The nanobody covered a patch of helix and loop near the C-terminal end of its target, together with the tip of a helix from earlier in the chain. The target was a diadenosine tetraphosphate (Ap4A) hydrolase of the HIT family, from Betaproteobacteria. All structures and outcomes here were computer predictions, with binding judged from a model's score for the interface and never measured.

Target sequence: MRVEDEDFPAFYRVIWQAHVAEWTDLDEGGQQQCMRAVSAIERVLRARLAPAKVNLATLGNVVPHLHWHVIARFDWDSHYPNPIWGNRLREVPGGARAALACPLETLDEAVRTALQALPAG

Starting nanobody: QVQLQESGGGLVQAGGSLRLSCAASGTTFSNYGWGWYRQAPGKQREWVAGIGSGGVTDYADFVKGRFTISRDNAKNTVFLQMNSLKPEDTAVYYCNRINARGGSSDDPWGKGTQVTVSS

Backbone model:
Amino acid sequence: MRVEDEDFPAFYRVIWQAHVAEWTDLDEGGQQQCMRAVSAIERVLRARLAPAKVNLATLGNVVPHLHWHVIARFDWDSHYPNPIWGNRLREVPGGARAALACPLETLDEAVRTALQALPAG
Amino acid sequence: QVQLQESGGGLVQAGGSLRLSCAASGTTFSNYGWGWYRQAPGKQREWVAGIGSGGVTDYADFVKGRFTISRDNAKNTVFLQMNSLKPEDTAVYYCNRINARGGSSDDPWGKGTQVTVSS
């Protein structure tokens, strides 16, 4: 699922059902399935956007169940090299989404296709 | 107001090449990603290629390896080099900004440039 964010337009979450609160609530098969999904998203972001980095993190307290963030980062983005919830270091003229090489709808479709191609767990 | 002028289309035989140009005015060209789109008769306009403000390029699968997008910020111009053209590439080609803040409501389309590929 893509997160609507003004500063980080290529920002996806892999979200588990409510009964899975933490990483170690998953068995080895569940953990492997999660990492396959996270990796598929990262590969799409790298291929379509050529980001400077991709951030992978679970760090979230508001949503109680397990979720992984997959975030394309650029050396021109508003916070680079800071974490997305750190200090803003610059303004991005025209906004971050307008700077991308790829329509967001096209990016979402590429992510969906990559996830659908994963082996069924 | 953004104004867009596409040029460089024409009639070409299959396997041939064309180079499209798009001059943009009424915006700060360098702030945006720019893209090429195409529309065949009776079909929806579809994205073909894009180039981000930092110069990163991306392509639709159906043109990958055949088309090359580039930009010249000093001339406020985006280009599409089209090689190995096929009859299915026949369409009107348009340029526009990609993912502009506030959506595409501020982004009028130009008249486009006709590309016709004969077999």

Numbering ran sequentially along each chain, without an antibody scheme. At the start, the binder's CDR1 lay against target Pro93 and Ala98, and CDR2 met target Arg48, Ala50 and Ala99. CDR3 reached target Glu6, Arg97 and Cys102 to Leu104, while framework Trp47 rested on target Pro103 and Thr106. Each variant was made from, and compared with, the best design so far, called the template.

## Variant 1: D58S

With D58S in CDR2, predicted binding was stronger. Binder Asp58 had packed against target Arg48 and formed a salt bridge with it. The serine instead hydrogen-bonded to that arginine's backbone and rested on target Ala101. Binder Asp61 took over the salt bridge, the backbone of binder Tyr59 bonded to Arg48, and binder Trp47 reached target Cys102. The smaller side chain probably let this edge settle closer. This variant became the template.

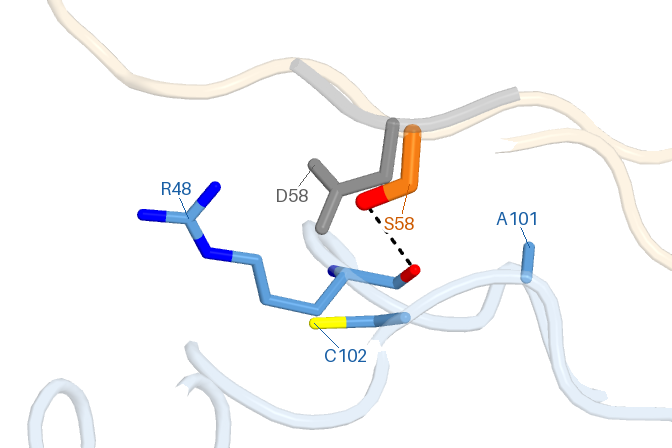
D58S is shown beside target Arg48, Ala101 and Cys102, with the old side chain gray, the new one orange and target residues blue. In every panel, a dashed line is a polar contact in that particular model; the text goes by what most predictions agree on, which may be fewer bonds.

## Variant 2: G50Q

G50Q, also in CDR2, ranked far worse. Binder Gly50 had only grazed target Ala101, and with glutamine the model could not place the nanobody reliably. There may have been no room for so long a side chain. The template stayed as it was.

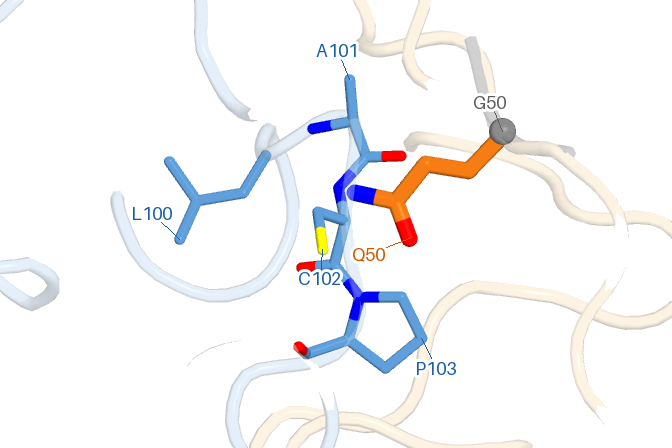
The G50Q variant is laid onto the earlier design's pose, with target Leu100 to Pro103 drawn.

## Variant 3: S53T

Predicted affinity rose with S53T. Like the serine before it, binder Thr53 packed against target Ala99 and shared a main-chain hydrogen bond with it. The contacts therefore did not explain the gain, though the added methyl group may have fitted the alanine more snugly or steadied CDR2. The mutation was carried forward.

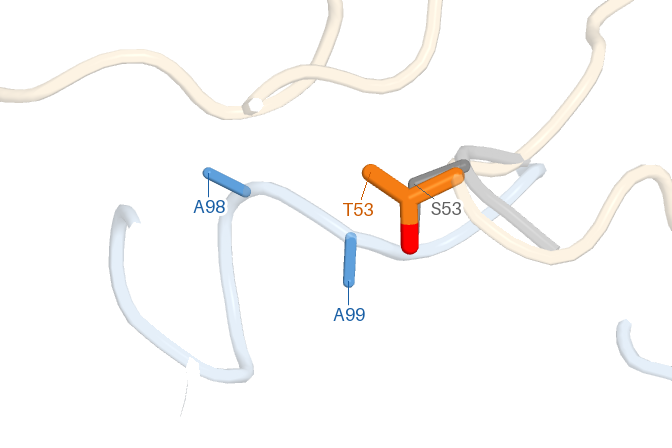
S53T appears next to target Ala98 and Ala99.

## Variant 4: N99D

N99D in CDR3 was predicted to be harmless, ranking about level with the template. Binder Asn99 had hydrogen-bonded to the backbone of target Arg97, Cys102 and Leu104, and packed against Arg97, Pro103 and Leu104. Aspartate, which lacks the amide donor, gave up those bonds for a salt bridge with Arg97 and packing on target Arg97 and Ala98. Binder Ile98 also gained contact with target Leu100 and Ala101. The trade appeared even, and the template kept asparagine.

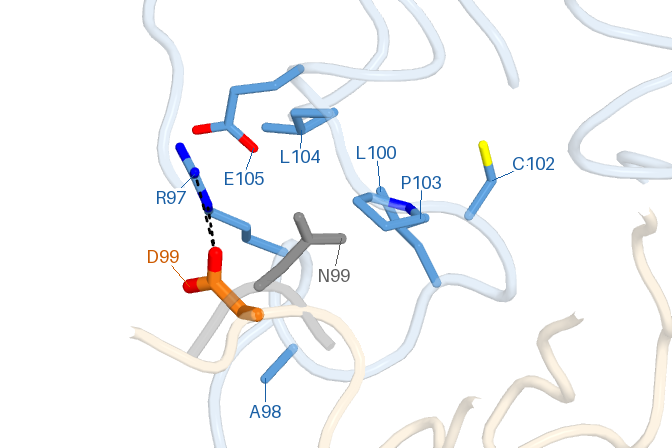
N99D is drawn with target Arg97, Ala98, Leu100 and Cys102 to Glu105.

## Variant 5: I51A, N99Y, S104D

The combination of I51A, N99Y and S104D was inferior by the score. Binder Tyr99 lost the asparagine's hydrogen bonds and only brushed target Ala98 and Glu105. Binder position 51 remained marginal to target Ala101, and binder Asp104 just reached target Arg97, where serine had made no lasting contact. New packing of binder Val56 and Ile98 on Ala101 did not compensate. Tyrosine was a plausible culprit, but this variant could not isolate it. None of the mutations was kept.

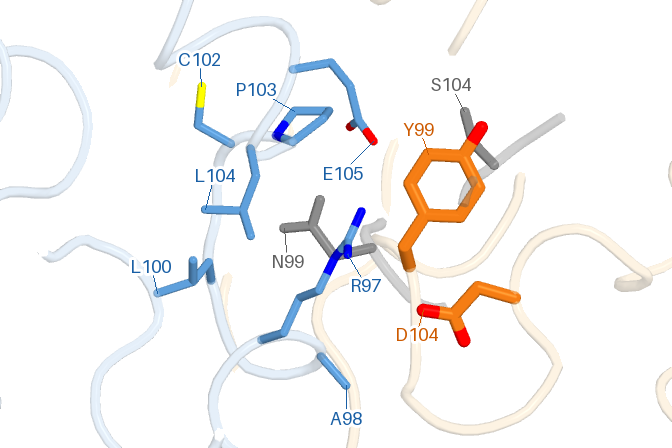
N99Y and S104D are shown near target Arg97, Ala98, Leu100 and Cys102 to Glu105.

## Variant 6: G52Y

Predicted binding was much weaker with G52Y. Binder Gly52 had lain lightly over target Ala99, Leu100 and Ala101, and the tyrosine variant yielded no trustworthy complex. Glycine probably allowed CDR2 to approach this stretch more closely than an aromatic ring could. The template was unchanged.

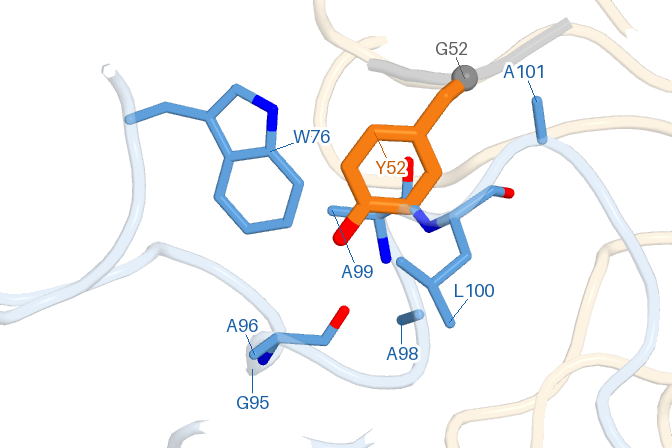
The G52Y variant is overlaid on the earlier design's pose, among target Trp76, Gly95, Ala96 and Ala98 to Ala101.

## Variant 7: I51V, S104L

Pairing I51V with S104L left predicted affinity about the same. Binder position 51 skimmed target Ala101 with either side chain, and binder position 104 had no lasting contact before or after. Neither seemed to contribute much to the interface, and the pair was not adopted.

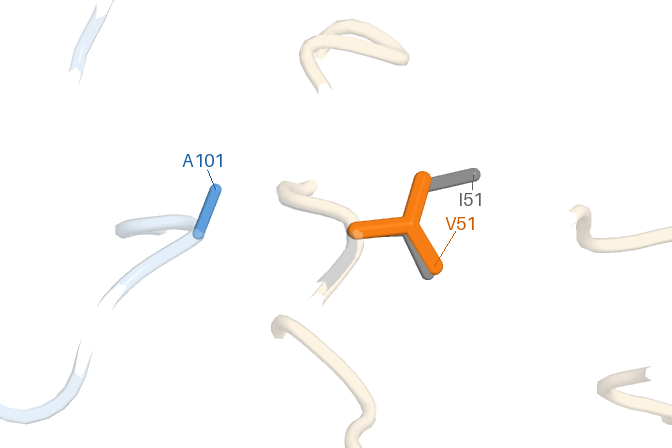
I51V is shown with target Ala101.

## Variant 8: V56A

V56A in CDR2 ranked about the same as the template. Binder Val56 had packed against target Ala50, whereas the shorter alanine only grazed target Leu49, Ala50 and Ala101. In this template the lost packing apparently cost little. Valine was retained.

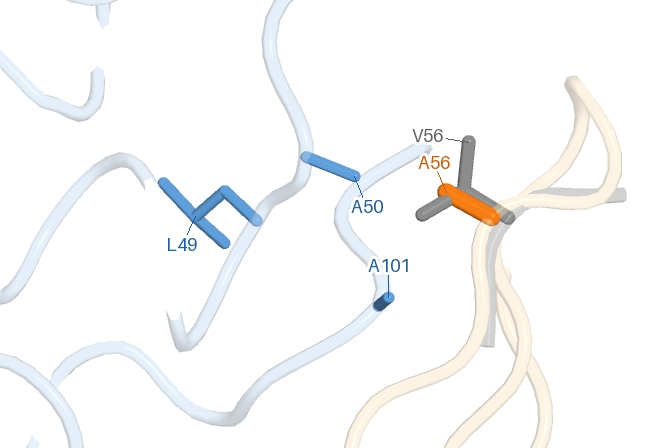
V56A is drawn beside target Leu49, Ala50 and Ala101.

## Variant 9: S58T

S58T was predicted to be harmful. Binder Thr58 kept the hydrogen bond to the backbone of target Arg48 and the contact with target Ala101, and added packing on target Arg48 and Cys102. Touching more of the target was no benefit, perhaps because the extra methyl group crowded a space that serine already filled. Serine stayed.

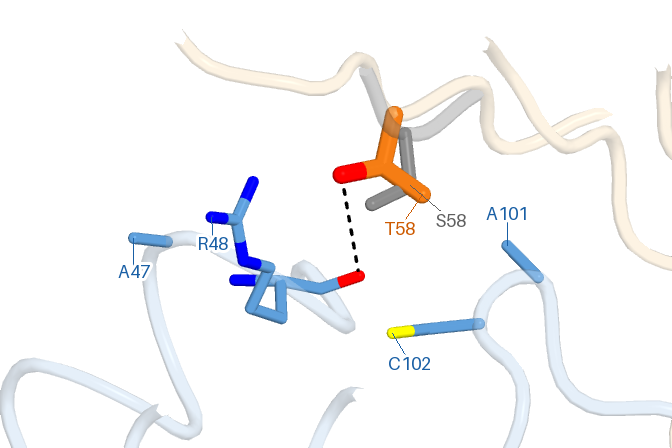
S58T appears with target Ala47, Arg48, Ala101 and Cys102.

## Variant 10: T53V, G54R, N99D

Together, T53V, G54R and N99D were superior by the score. Binder Val53 preserved the packing and main-chain bond with target Ala99 and also reached target Trp76. Binder Gly54 had made no lasting contact, but arginine there formed a salt bridge with target Asp75 and lay against Trp76.

Binder Asp99 exchanged the asparagine's hydrogen bonds for packing on target Arg97 and Ala98, this time without a salt bridge. Binder Ile98 gained target Leu100 and Ala101, while binder Arg101 came close to the like charge of Arg97. Since N99D alone had been neutral, the gain probably came from CDR2 reaching the acidic and aromatic pair, though the shares of Val53 and Arg54 could not be separated. All three mutations entered the template.

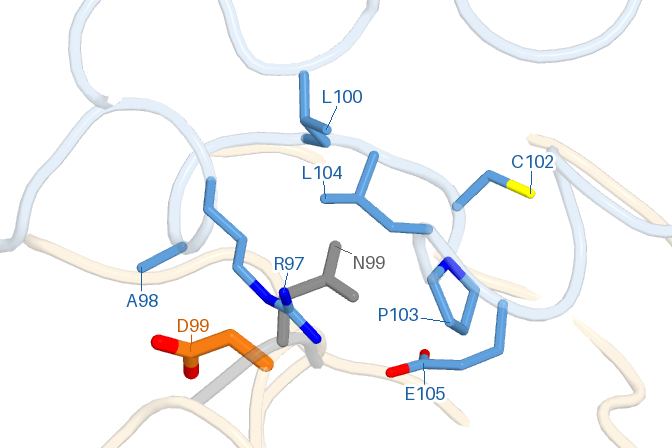
N99D is shown against target Arg97, Ala98, Leu100 and Cys102 to Glu105.

## Variant 11: V56S, S58G, D99S

Predicted affinity fell sharply with V56S, S58G and D99S. Binder Gly58 lost the serine's hydrogen bond to target Arg48, binder Ser99 lost the aspartate's packing on target Arg97 and Ala98, and binder position 56 made only glancing contact before and after. The nanobody shifted, and CDR1 lost its hold on target Pro93 and Ala98. New hydrogen bonds from binder Arg54, Tyr59 and Gly102 to the backbone of target Pro93, Ala47 and Leu104, respectively, did not make up for it. No single mutation could be blamed, and the template stood.

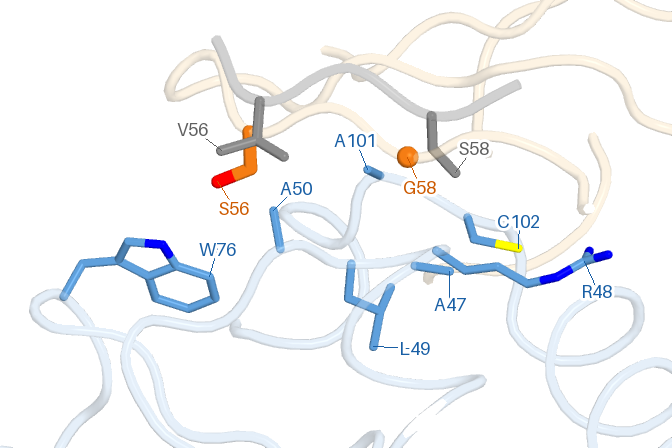
S58G and V56S are drawn with target Ala47 to Ala50, Trp76, Ala101 and Cys102.

## Variant 12: D99Y

D99Y ranked worse. Where binder Asp99 had packed against target Arg97 and Ala98, tyrosine merely brushed target Arg97 and Pro103 to Glu105. Neighboring binder Ile98 also lost target Leu100. The ring seemed too bulky to settle where asparagine and aspartate had, which fitted variant 5 as well. Aspartate remained.

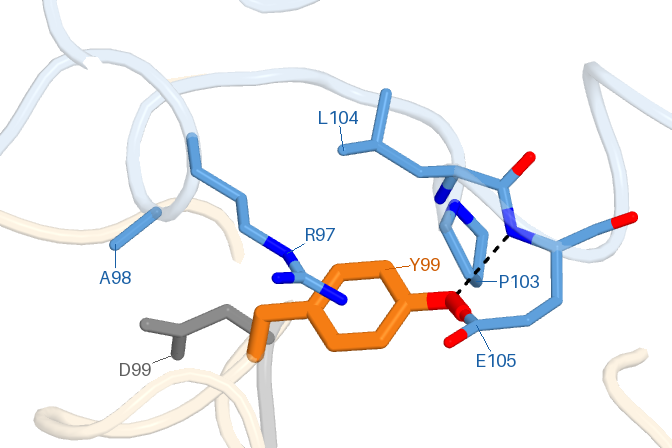
D99Y appears near target Arg97, Ala98 and Pro103 to Glu105.

## Variant 13: I98L

With I98L in CDR3, predicted binding was far weaker. Binder Ile98 had nestled against target Ala98 and the largely nonpolar run from Leu100 to Pro103. Leucine kept only Ala101 and Pro103, and binder Asp99 lost its packing on target Arg97. The two side chains are isomers, so the site probably depended on isoleucine's shape, with its branch close to the backbone. The mutation was dropped.

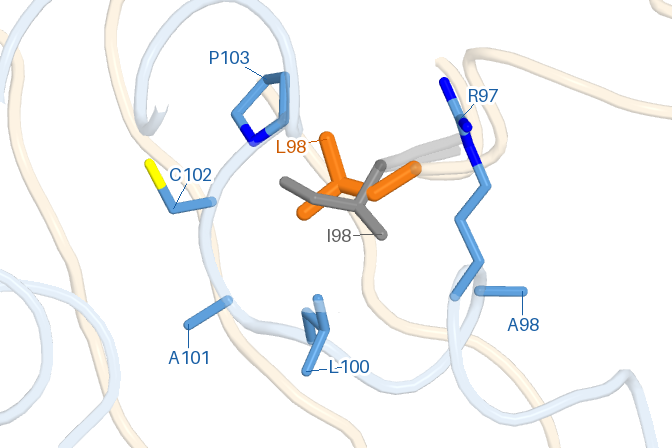
I98L is shown among target Arg97, Ala98 and Leu100 to Pro103.

## Variant 14: S58V

S58V was greatly inferior by the score. Binder Val58 packed against target Arg48, Leu49 and Ala101, but had no hydroxyl to bond to the Arg48 backbone. The bond from binder Tyr59 to Arg48 disappeared too. Valine resembles threonine in shape, so its larger penalty suggested that the hydroxyl mattered as well as small size. The template kept serine.

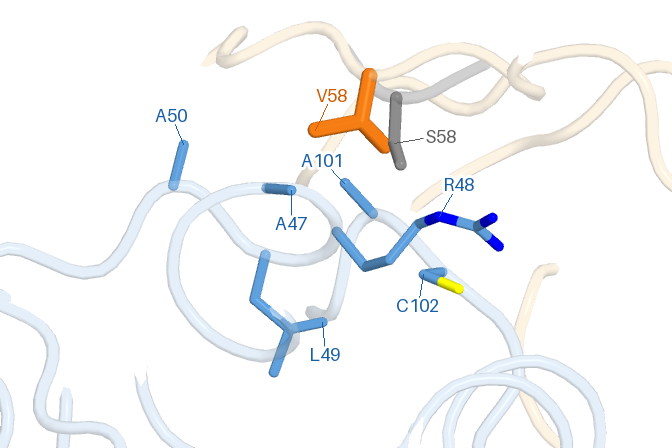
S58V is drawn beside target Ala47 to Ala50, Ala101 and Cys102.

## Variant 15: G103Q, D107A

G103Q and D107A in CDR3 were jointly predicted to be helpful. Neither binder position made lasting contact with the target before or after, so the interface offered no explanation. An effect on the loop's shape or charge was possible, but could not be assigned to either mutation. Both were carried forward.

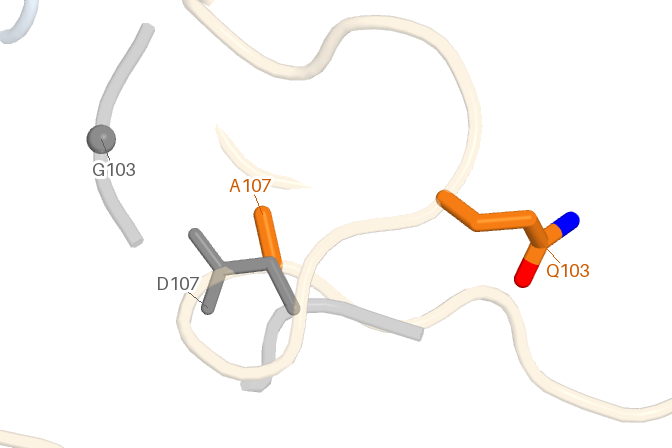
G103Q and D107A are shown with the old binder laid onto the new pose, and no target residue is near enough to be drawn.

## Variant 16: S58P

Predicted affinity fell steeply with S58P. Binder Pro58 packed against target Arg48 and Ala101 but lost the hydrogen bond to the arginine's backbone. Proline has no hydroxyl and may also have distorted the binder's strand. A new contact between binder Tyr37 and target Pro103 did not offset this, and the mutation was not kept.

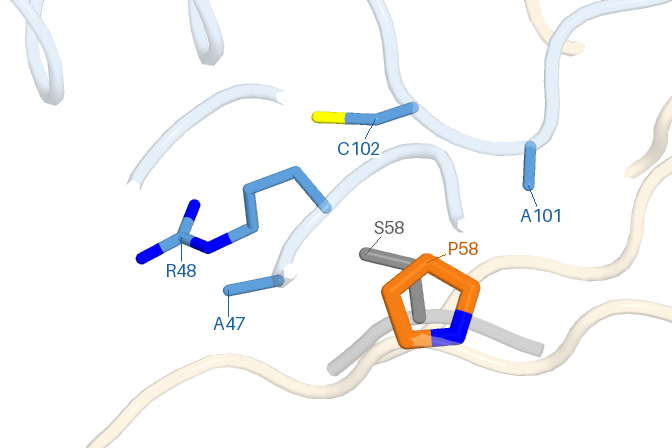
S58P appears with target Ala47, Arg48, Ala101 and Cys102.

## Variant 17: G52D, V53I, D99Y

The set G52D, V53I and D99Y ranked far worse. Binder Asp52 pressed a charge against nonpolar target Leu100 and Ala101, which glycine had only skimmed. Binder Ile53 kept the valine's contacts, while binder Tyr99 held target Ala98 but lost Arg97. Binder Val56 lost target Ala50, binder Ile98 lost target Ala98, and binder Arg101 was no longer close to Arg97. Variants 6 and 12 cast suspicion on positions 52 and 99, though neither was isolated here. The template was unchanged.

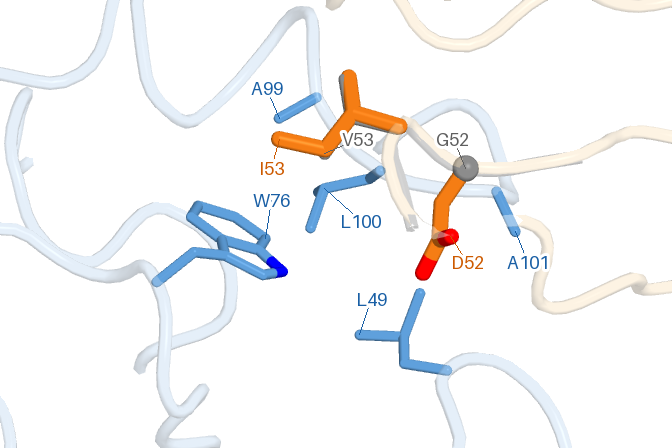
V53I and G52D are shown with target Leu49, Trp76 and Ala99 to Ala101.

## Variant 18: V56A

On the current template, V56A was predicted to be very harmful. Binder Val56 had packed against both target Ala50 and Ala101, and alanine only grazed target Ala99 and Ala101. The same mutation had been neutral in variant 8, when the valine packed on Ala50 alone. The intervening mutations may have made the interface more dependent on it, so a neutral result did not transfer between templates. Valine stayed.

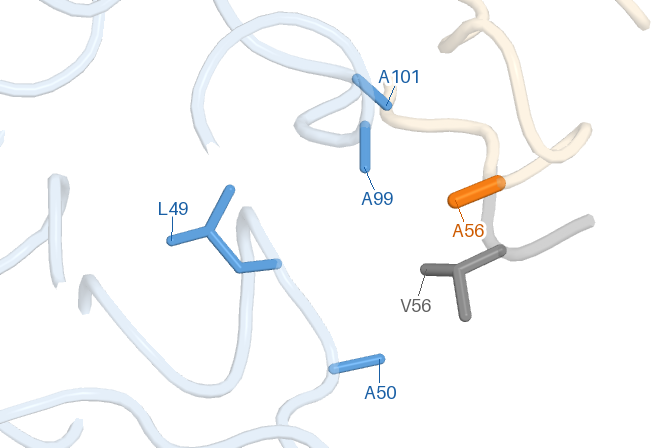
V56A is drawn near target Leu49, Ala50, Ala99 and Ala101.

## The resulting design

The best design was variant 15, which differed from the start by S53V, G54R, D58S, N99D, G103Q and D107A. It ranked far better than the starting nanobody, and its interface was predicted with confidence.

Final nanobody: QVQLQESGGGLVQAGGSLRLSCAASGTTFSNYGWGWYRQAPGKQREWVAGIGVRGVTSYADFVKGRFTISRDNAKNTVFLQMNSLKPEDTAVYYCNRIDARGQSSDAPWGKGTQVTVSS

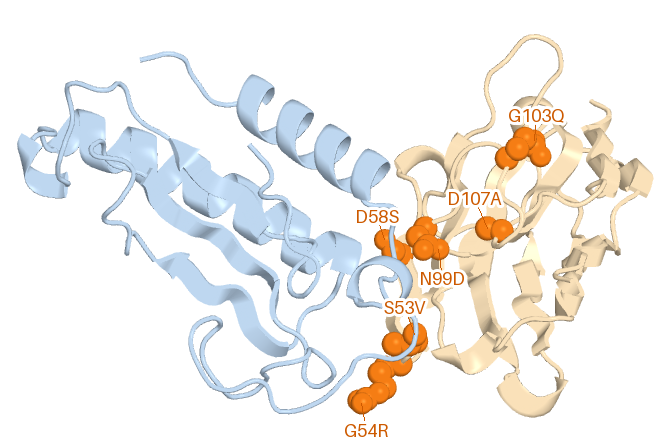
The whole final complex is shown with the target pale blue, the binder pale orange and the side chains that differ from the start as orange spheres.

## What the predictions favored

The predictions favored a close, mostly nonpolar fit along target Ala98 to Pro103. Binder position 98 needed isoleucine's shape, and in the final design position 56 needed valine's bulk against target Ala50 and Ala101. Main-chain hydrogen bonds tied binder Gly33 to target Ala98 and binder position 53 to target Ala99. Binder Asn31, Tyr32 and Trp47 supplied flanking contacts but were never varied.

Polar groups suited the edges. At binder position 58, serine did best, bonding to the backbone of target Arg48 while binder Asp61 paired with its charge. Valine at binder position 53 and arginine at 54 were favored as a pair beside target Asp75 and Trp76. Binder position 99 accepted a compact polar residue, asparagine or aspartate. Binder Gln103 and Ala107 helped together for no visible reason.

The predictions argued against bulky replacements for binder Gly50 and Gly52, branched residues or proline at 58, leucine at 98, tyrosine at 99 and, in the final design, alanine at 56. Along the center of this surface, the modelled binding depended more on precise fit than on larger side chains or added contacts.